# A helical minibinder against a HigB family toxin

The starting design is an 81-residue minibinder that lays its second helix across strands of its target, a HigB family toxin from a bacterial type II toxin-antitoxin system. All structures and outcomes here are computed predictions, untested by experiment.

Target sequence: MNIAGKNLLDEFKKKHADASKWIDNWVADVEGSTWKTPQDIKDKYRSVDFLSNNKVIFDVKGNRYRLEVVVAYNTGSVLVKRIGTHAEYDKWEN

Starting binder sequence: SILIRYIDRRYRRLKREYRRVTRRLRRAQRRKRRLKRAGAPESEIENQFIVVTELGAQAQDLQTQMTRLRNMRRRLARALA

At one end of the interface, binder Glu46 and Phe49 meet the target's N-terminal segment. In the middle, binder Ile50, Thr53 and Glu54 gather around target Leu79. At the other end, binder Gly56, Ala57 and Gln60 form hydrogen bonds around target Asn54 and Asn74. Each candidate is made from the current lead, the best design so far.

## Along the binding helix

Binder Gly56 hydrogen-bonds through its backbone to target Asn74, while Gln60 bonds to target Asn54 and the backbone of Val71 and Tyr73. With glycine 56 to tyrosine and glutamine 60 to threonine, does the candidate retain, exceed or fall short of the starting design's binding?

Prediction: It falls far short, with no reliable bound arrangement. Tyrosine may crowd a close approach, or threonine may be too short to reach glutamine's partners.

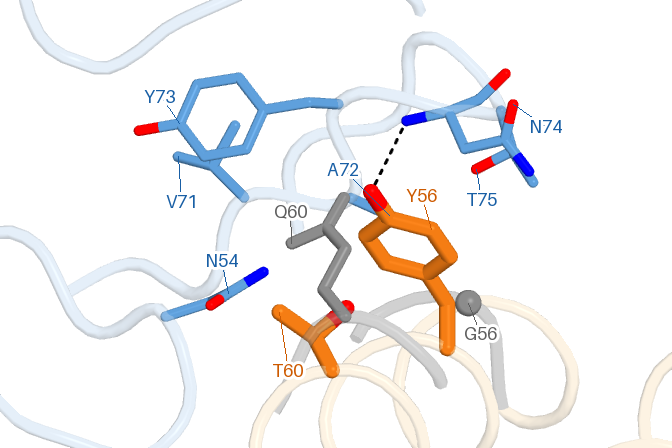
Glycine 56 to tyrosine and glutamine 60 to threonine near target Asn54 and Asn74, with old side chains gray, new ones orange and target residues blue. These views use one predicted model apiece and draw its polar contacts as dashes; the description keeps to bonds found in a majority of the models.

Binder Ile50 rests against target Leu79. Would isoleucine 50 to phenylalanine help or hurt the interaction?

Prediction: It hurts badly, and the binder can no longer be placed with confidence. Both residues are hydrophobic, so the ring's size or shape is the likely problem.

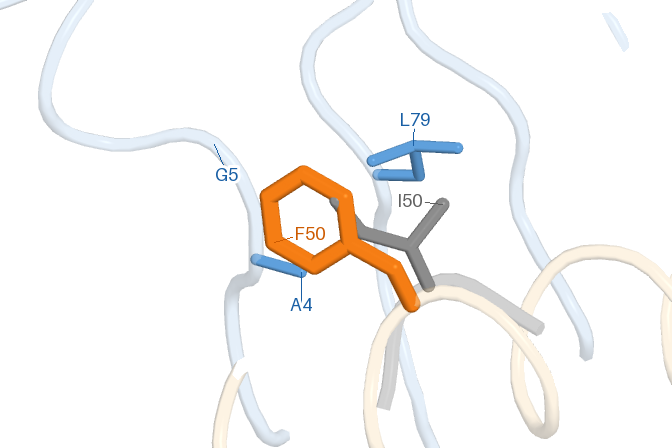
Isoleucine 50 to phenylalanine beside target Ala4, Gly5 and Leu79.

The binder's Ala57 backbone and Gln60 both hydrogen-bond to target Asn54. How do alanine 57 to serine and glutamine 60 to arginine change binding?

Prediction: They erode it severely, leaving no convincing complex. Long, positive arginine may not fit where glutamine sits, though serine could also contribute.

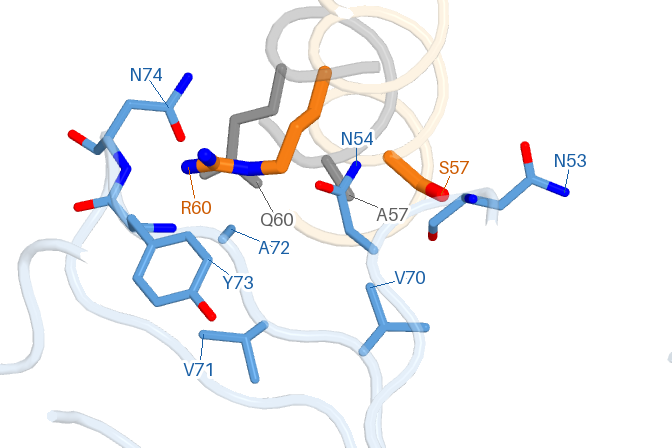
Alanine 57 to serine and glutamine 60 to arginine, overlaid on the earlier pose near target Asn54 and Tyr73.

## The target's N-terminal strand

Binder Phe49 covers target Asn2, Ile3, Ala4 and Ser77. Should phenylalanine 49 to leucine be considered a downgrade?

Prediction: No, it is a large upgrade and becomes the current lead. Leu49 touches only target Asn2 and Ala4, but binder Thr53 gains contact with target Val78. The smaller side chain may let the helix settle better against the strands, showing that touching more residues need not mean fitting better.

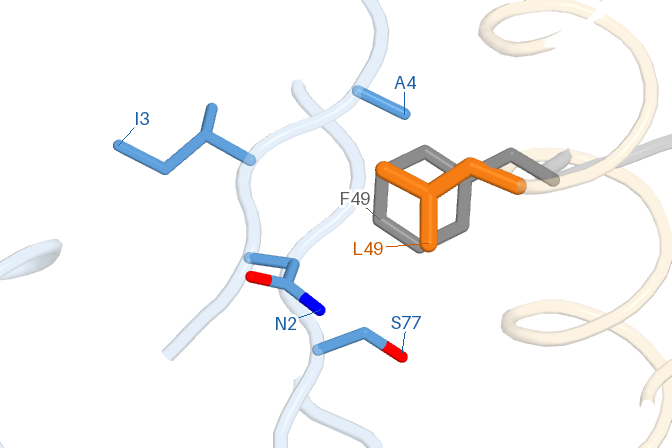
Phenylalanine 49 to leucine beside target Asn2, Ile3, Ala4 and Ser77.

Binder Glu46 touches target Ala4 and bonds to the Gly5 backbone, while Glu54 lies against target Leu79 and forms a salt bridge with Lys81. With glutamate 46 to aspartate and glutamate 54 to leucine, does binding match, exceed or fall short of the current lead's?

Prediction: It exceeds it, and both substitutions carry forward. Asp46 keeps the Gly5 bond and Leu54 keeps the Leu79 contact. The salt bridge goes, as do the bonds from binder Ala57 to target Asn54 and from Gln60 to target Val71. A better hydrophobic match with Leu79 may outweigh these losses, but neither substitution is tested alone.

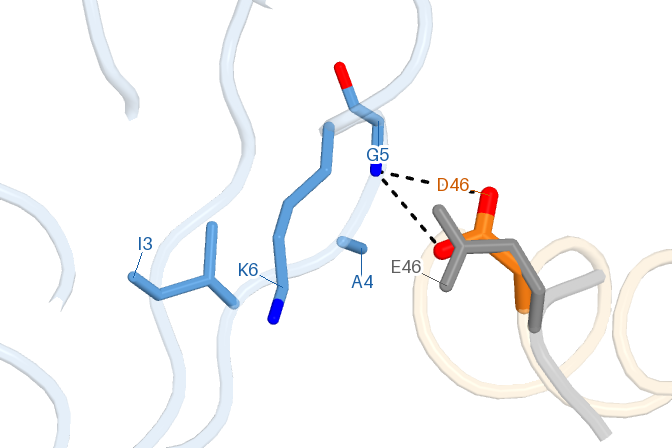
Glutamate 46 to aspartate near target Ala4, Gly5 and Lys6.

## The edges of the interface and beyond

Binder Glu17 has no steady target contact, Asp46 bonds to target Gly5, and Gln60 touches target Ala72 and bonds to the backbone of Tyr73 and Asn74. Would glutamate 17 to asparagine, aspartate 46 to glutamate and glutamine 60 to aspartate help or hurt?

Prediction: They hurt. Asn17 stays off the target, Glu46 keeps the Gly5 bond, and Asp60 bonds to target Asn54, Asn74 and the Tyr73 backbone. The Ala72 contact and Asn74 backbone bond disappear, but these exchanges do not single out a cause.

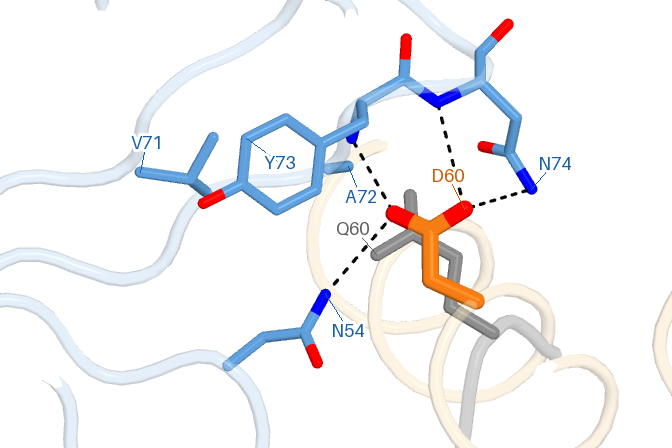
Glutamine 60 to aspartate among target Asn54, Tyr73 and Asn74.

Binder Leu49 sits on target Asn2 and Ala4, Leu54 meets target Leu79, and Asp61 grazes target Asn53 and Asn54. What do leucine 49 to glutamate, leucine 54 to glycine and aspartate 61 to glutamate do to binding?

Prediction: They erode it sharply, and no dependable pose emerges. Removing both leucines probably costs hydrophobic packing, and glycine may also loosen the helix.

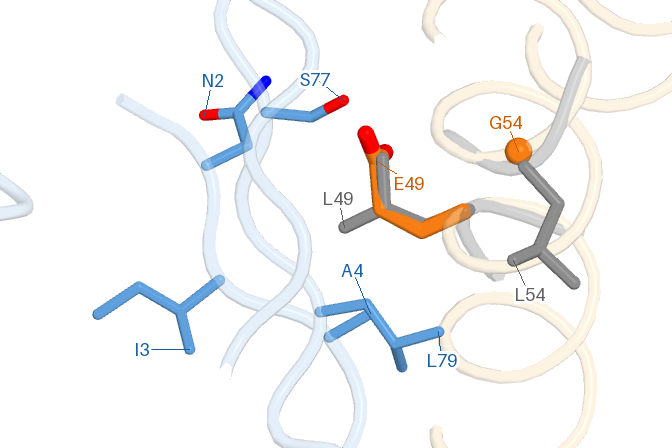
Leucine 49 to glutamate and leucine 54 to glycine, overlaid on the earlier pose near target Ala4 and Leu79.

Binder Met66, Arg68 and Asn71 make no lasting contact with the target. Is a candidate with methionine 66 to arginine, arginine 68 to methionine and asparagine 71 to glutamate a downgrade?

Prediction: No, it is essentially a lateral move, and the current lead stays. The new residues also lie outside the interface, which probably explains the tolerance.

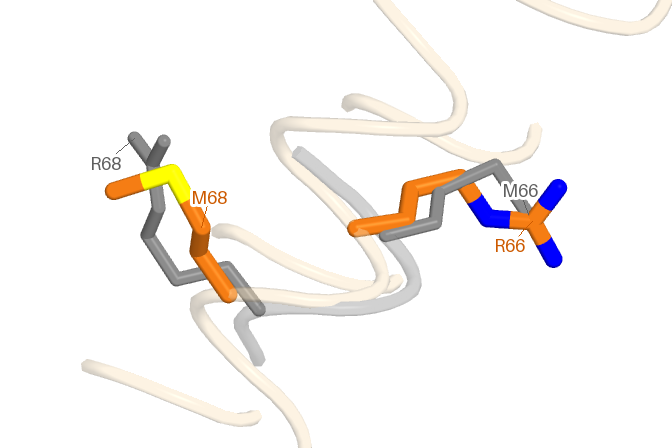
Methionine 66 to arginine and arginine 68 to methionine, with no target residue close enough to draw.

## The center of the interface and its flanks

Binder Leu25, on the first helix, touches target Thr75, Leu49 meets target Asn2 and Ala4, and the Gly56 backbone bonds to target Asn74. With leucine 25 to phenylalanine, leucine 49 to isoleucine and glycine 56 to tyrosine, does the candidate retain, exceed or fall short of the current lead's binding?

Prediction: It falls far short, and its placement is uncertain. Tyrosine again appears at position 56, suggesting crowding there, although the other substitutions may share the blame.

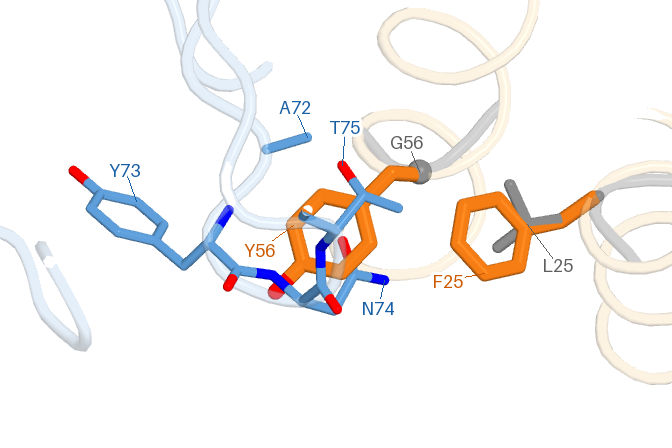
Glycine 56 to tyrosine and leucine 25 to phenylalanine, overlaid on the earlier pose near target Asn74 and Thr75.

Binder Thr53 hydrogen-bonds to target Ser77 and nestles against Val78 and Leu79. Leu49 touches target Asn2 and Ala4, while binder Gln58 has no steady partner. Would leucine 49 to phenylalanine, threonine 53 to valine and glutamine 58 to alanine help or hurt?

Prediction: They hurt greatly. Phe49 regains its old contacts and Ala58 makes none, while Val53, lacking a hydroxyl, loses the Ser77 bond and also leaves Val78. Binder Asp46 loses its Gly5 bond, and Val52 and Gln60 lose packing with target Thr75 and Asn74, respectively. Both the returning ring and the missing hydroxyl plausibly matter.

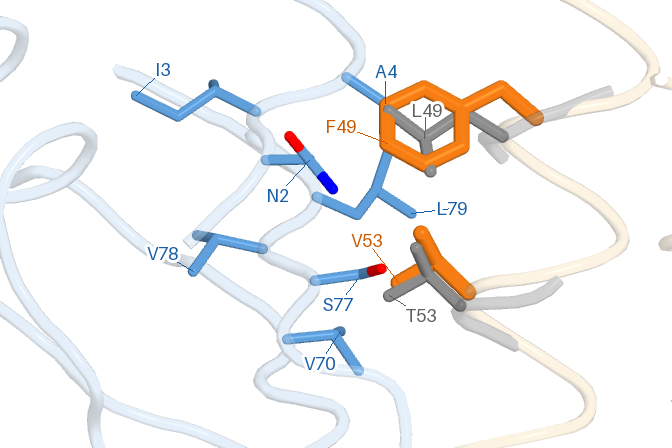
Threonine 53 to valine and leucine 49 to phenylalanine against target Ala4, Ser77 and Leu79.

Binder Thr53 and Gly56 hydrogen-bond to target Ser77 and Asn74, respectively. How do threonine 53 to tryptophan and glycine 56 to leucine affect binding?

Prediction: They erode it drastically, with no credible docking. Both add bulk where the helix seems to run closest to the target, probably forcing the surfaces apart.

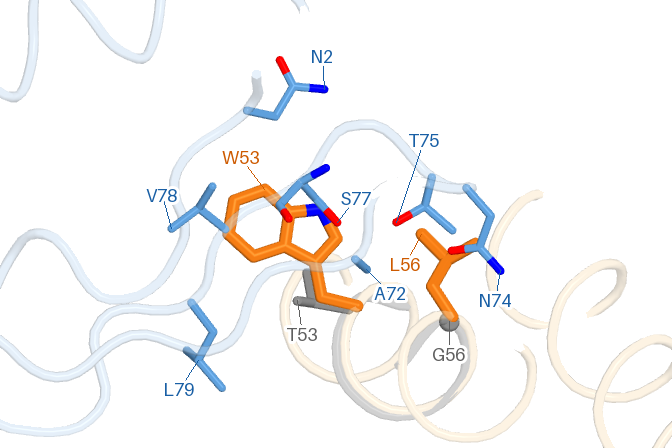
Threonine 53 to tryptophan and glycine 56 to leucine, overlaid on the earlier pose near target Asn74 and Ser77.

## Around target Asn54 and Asn74

Binder Leu49 contacts target Asn2 and Ala4, and Gln60 bonds to the backbone of target Tyr73 and Asn74. Do leucine 49 to methionine and glutamine 60 to histidine amount to a downgrade?

Prediction: Yes, a large one, with no well-defined complex. Histidine's rigid ring may miss glutamine's hydrogen bonds, and flexible methionine may pack less well than leucine.

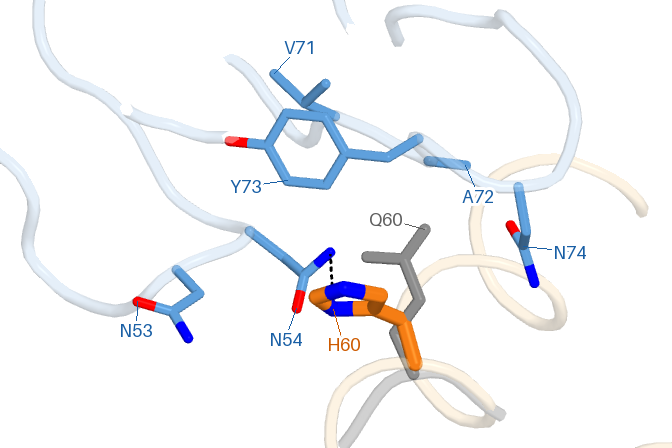
Glutamine 60 to histidine near target Asn54, Tyr73 and Asn74.

Binder Gln48 and Thr64 have no steady target contacts, while Gln60 lies along target Ala72, Tyr73 and Asn74. With glutamine 48 to alanine, glutamine 60 to aspartate and threonine 64 to serine, does binding match, exceed or fall short of the current lead's?

Prediction: It exceeds it, and this candidate becomes the current lead. Asp60 keeps the backbone bonds to target Tyr73 and Asn74 and adds bonds to the Asn54 and Asn74 side chains. Ser64 brushes target Asn53, and Ala48 remains free. The richer network may help, but aspartate also appeared in a poorer candidate, with different accompanying substitutions and no Asn74 backbone bond, so any benefit seems to depend on context.

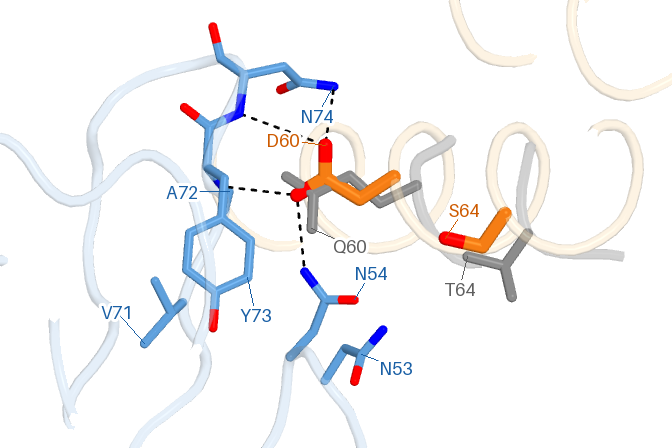
Glutamine 60 to aspartate and threonine 64 to serine near target Asn53, Asn54 and Asn74.

## The helix behind the interface

Neither Leu62 nor Arg75 of the binder steadily touches the target. Would leucine 62 to proline and arginine 75 to methionine help or hurt?

Prediction: They hurt severely. Neither new residue meets the target, yet binder Asp60 loses its packing with target Tyr73 and Asn74 and its Asn74 backbone bond. Proline cannot donate a helical hydrogen bond and probably distorts the nearby turn.

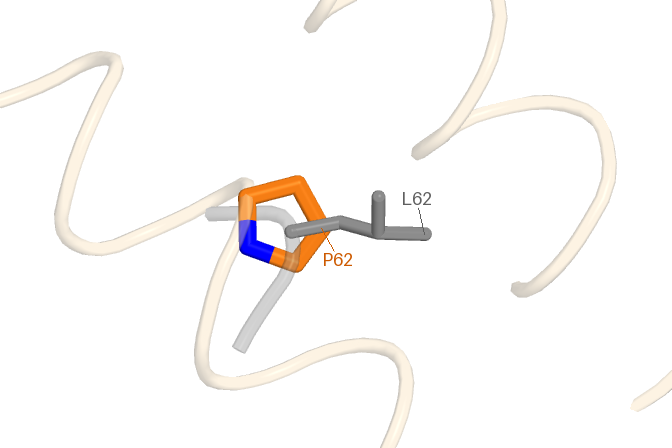
Leucine 62 to proline, with no target residue near enough to show.

Binder Gln58, Asn71 and Arg75 also lack steady target partners. How do glutamine 58 to alanine, asparagine 71 to glutamate and arginine 75 to methionine change binding?

Prediction: They leave it about as it is and are not kept. None gains a contact. Since Met75 is tolerated here, proline is the likelier cause of the previous loss.

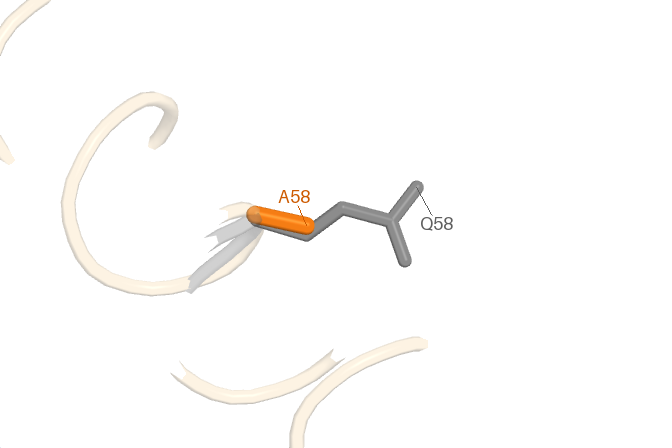
Glutamine 58 to alanine, with no target residue within drawing range.

## Across the contact face

Binder Asp46 contacts target Ala4 and Gly5, Leu49 rests on target Asn2 and Ala4, and Ser64 skims target Asn53. Should aspartate 46 to glutamate, leucine 49 to phenylalanine and serine 64 to threonine count as a downgrade?

Prediction: Yes, a steep one. Glu46 keeps the same contacts, Phe49 adds target Ile3 and Ser77, and Thr64 leaves Asn53. Binder Val52 loses target Thr75, and Gly56 loses its bond to target Asn74. This fits the idea that phenylalanine unseats the helix, though its effect is not isolated here.

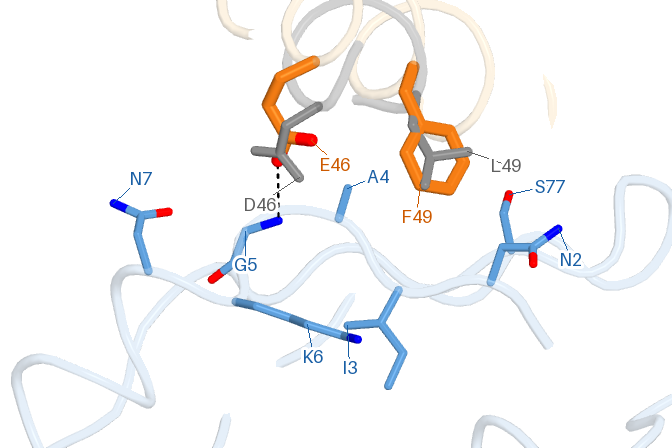
Leucine 49 to phenylalanine and aspartate 46 to glutamate near target Asn2, Ala4 and Gly5.

Binder Leu49 touches target Asn2 and Ala4, Val52 meets target Thr75, and Ala57 leans on target Asn54. With leucine 49 to lysine, valine 52 to glutamate and alanine 57 to glutamate, does the candidate retain, exceed or fall short of the current lead's binding?

Prediction: It falls far short, with no trustworthy bound pose. Charged groups replace nonpolar contacts and are probably costly to take out of water.

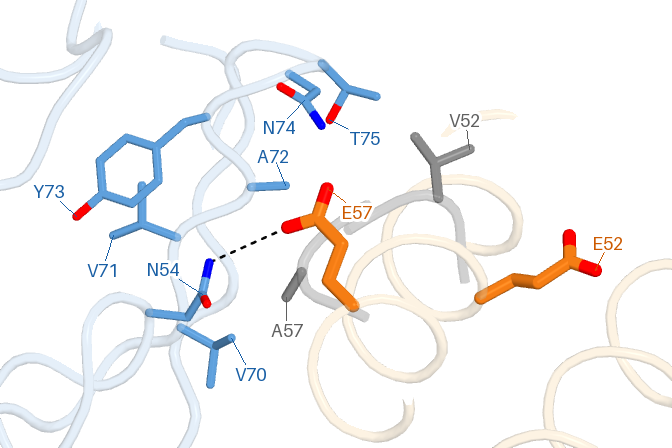
Alanine 57 to glutamate and valine 52 to glutamate near target Asn54 and Thr75.

## The whole interface

The best design carries Asp46, Ala48, Leu49, Leu54, Asp60 and Ser64. It has a confidently modelled interface and is predicted to bind far better than the start.

Final binder sequence: SILIRYIDRRYRRLKREYRRVTRRLRRAQRRKRRLKRAGAPESEIDNALIVVTLLGAQADDLQSQMTRLRNMRRRLARALA

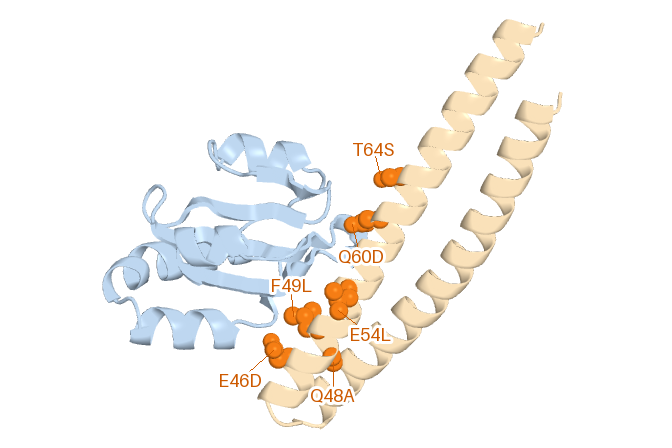
The final complex, with the target pale blue, the binder pale orange and side chains that differ from the start as orange spheres.

The predictions favor an unbroken helix with compact side chains facing the target. Leucine in place of phenylalanine at binder position 49, against target Asn2 and Ala4, is the only gain traced to a single substitution. The favored design extends this aliphatic surface with Ile50 and Leu54 on target Leu79, and Leu25 and Val52 on target Thr75, while Gly56 and Ala57 stay small. Short polar side chains supply hydrogen bonds: Asp46 to the target's Gly5 backbone, Thr53 to target Ser77, and Asp60, in this context, to target Asn54, Tyr73 and Asn74.

The predictions disfavor phenylalanine at binder positions 49 and 50. On the less direct evidence of combined substitutions, they also disfavor bulk at 53 or 56, loss of the Thr53 hydroxyl, charges at 49, 52 or 57, and threonine, arginine or histidine at 60. Positions away from the target appear more forgiving, provided that a residue such as proline does not disrupt the helix.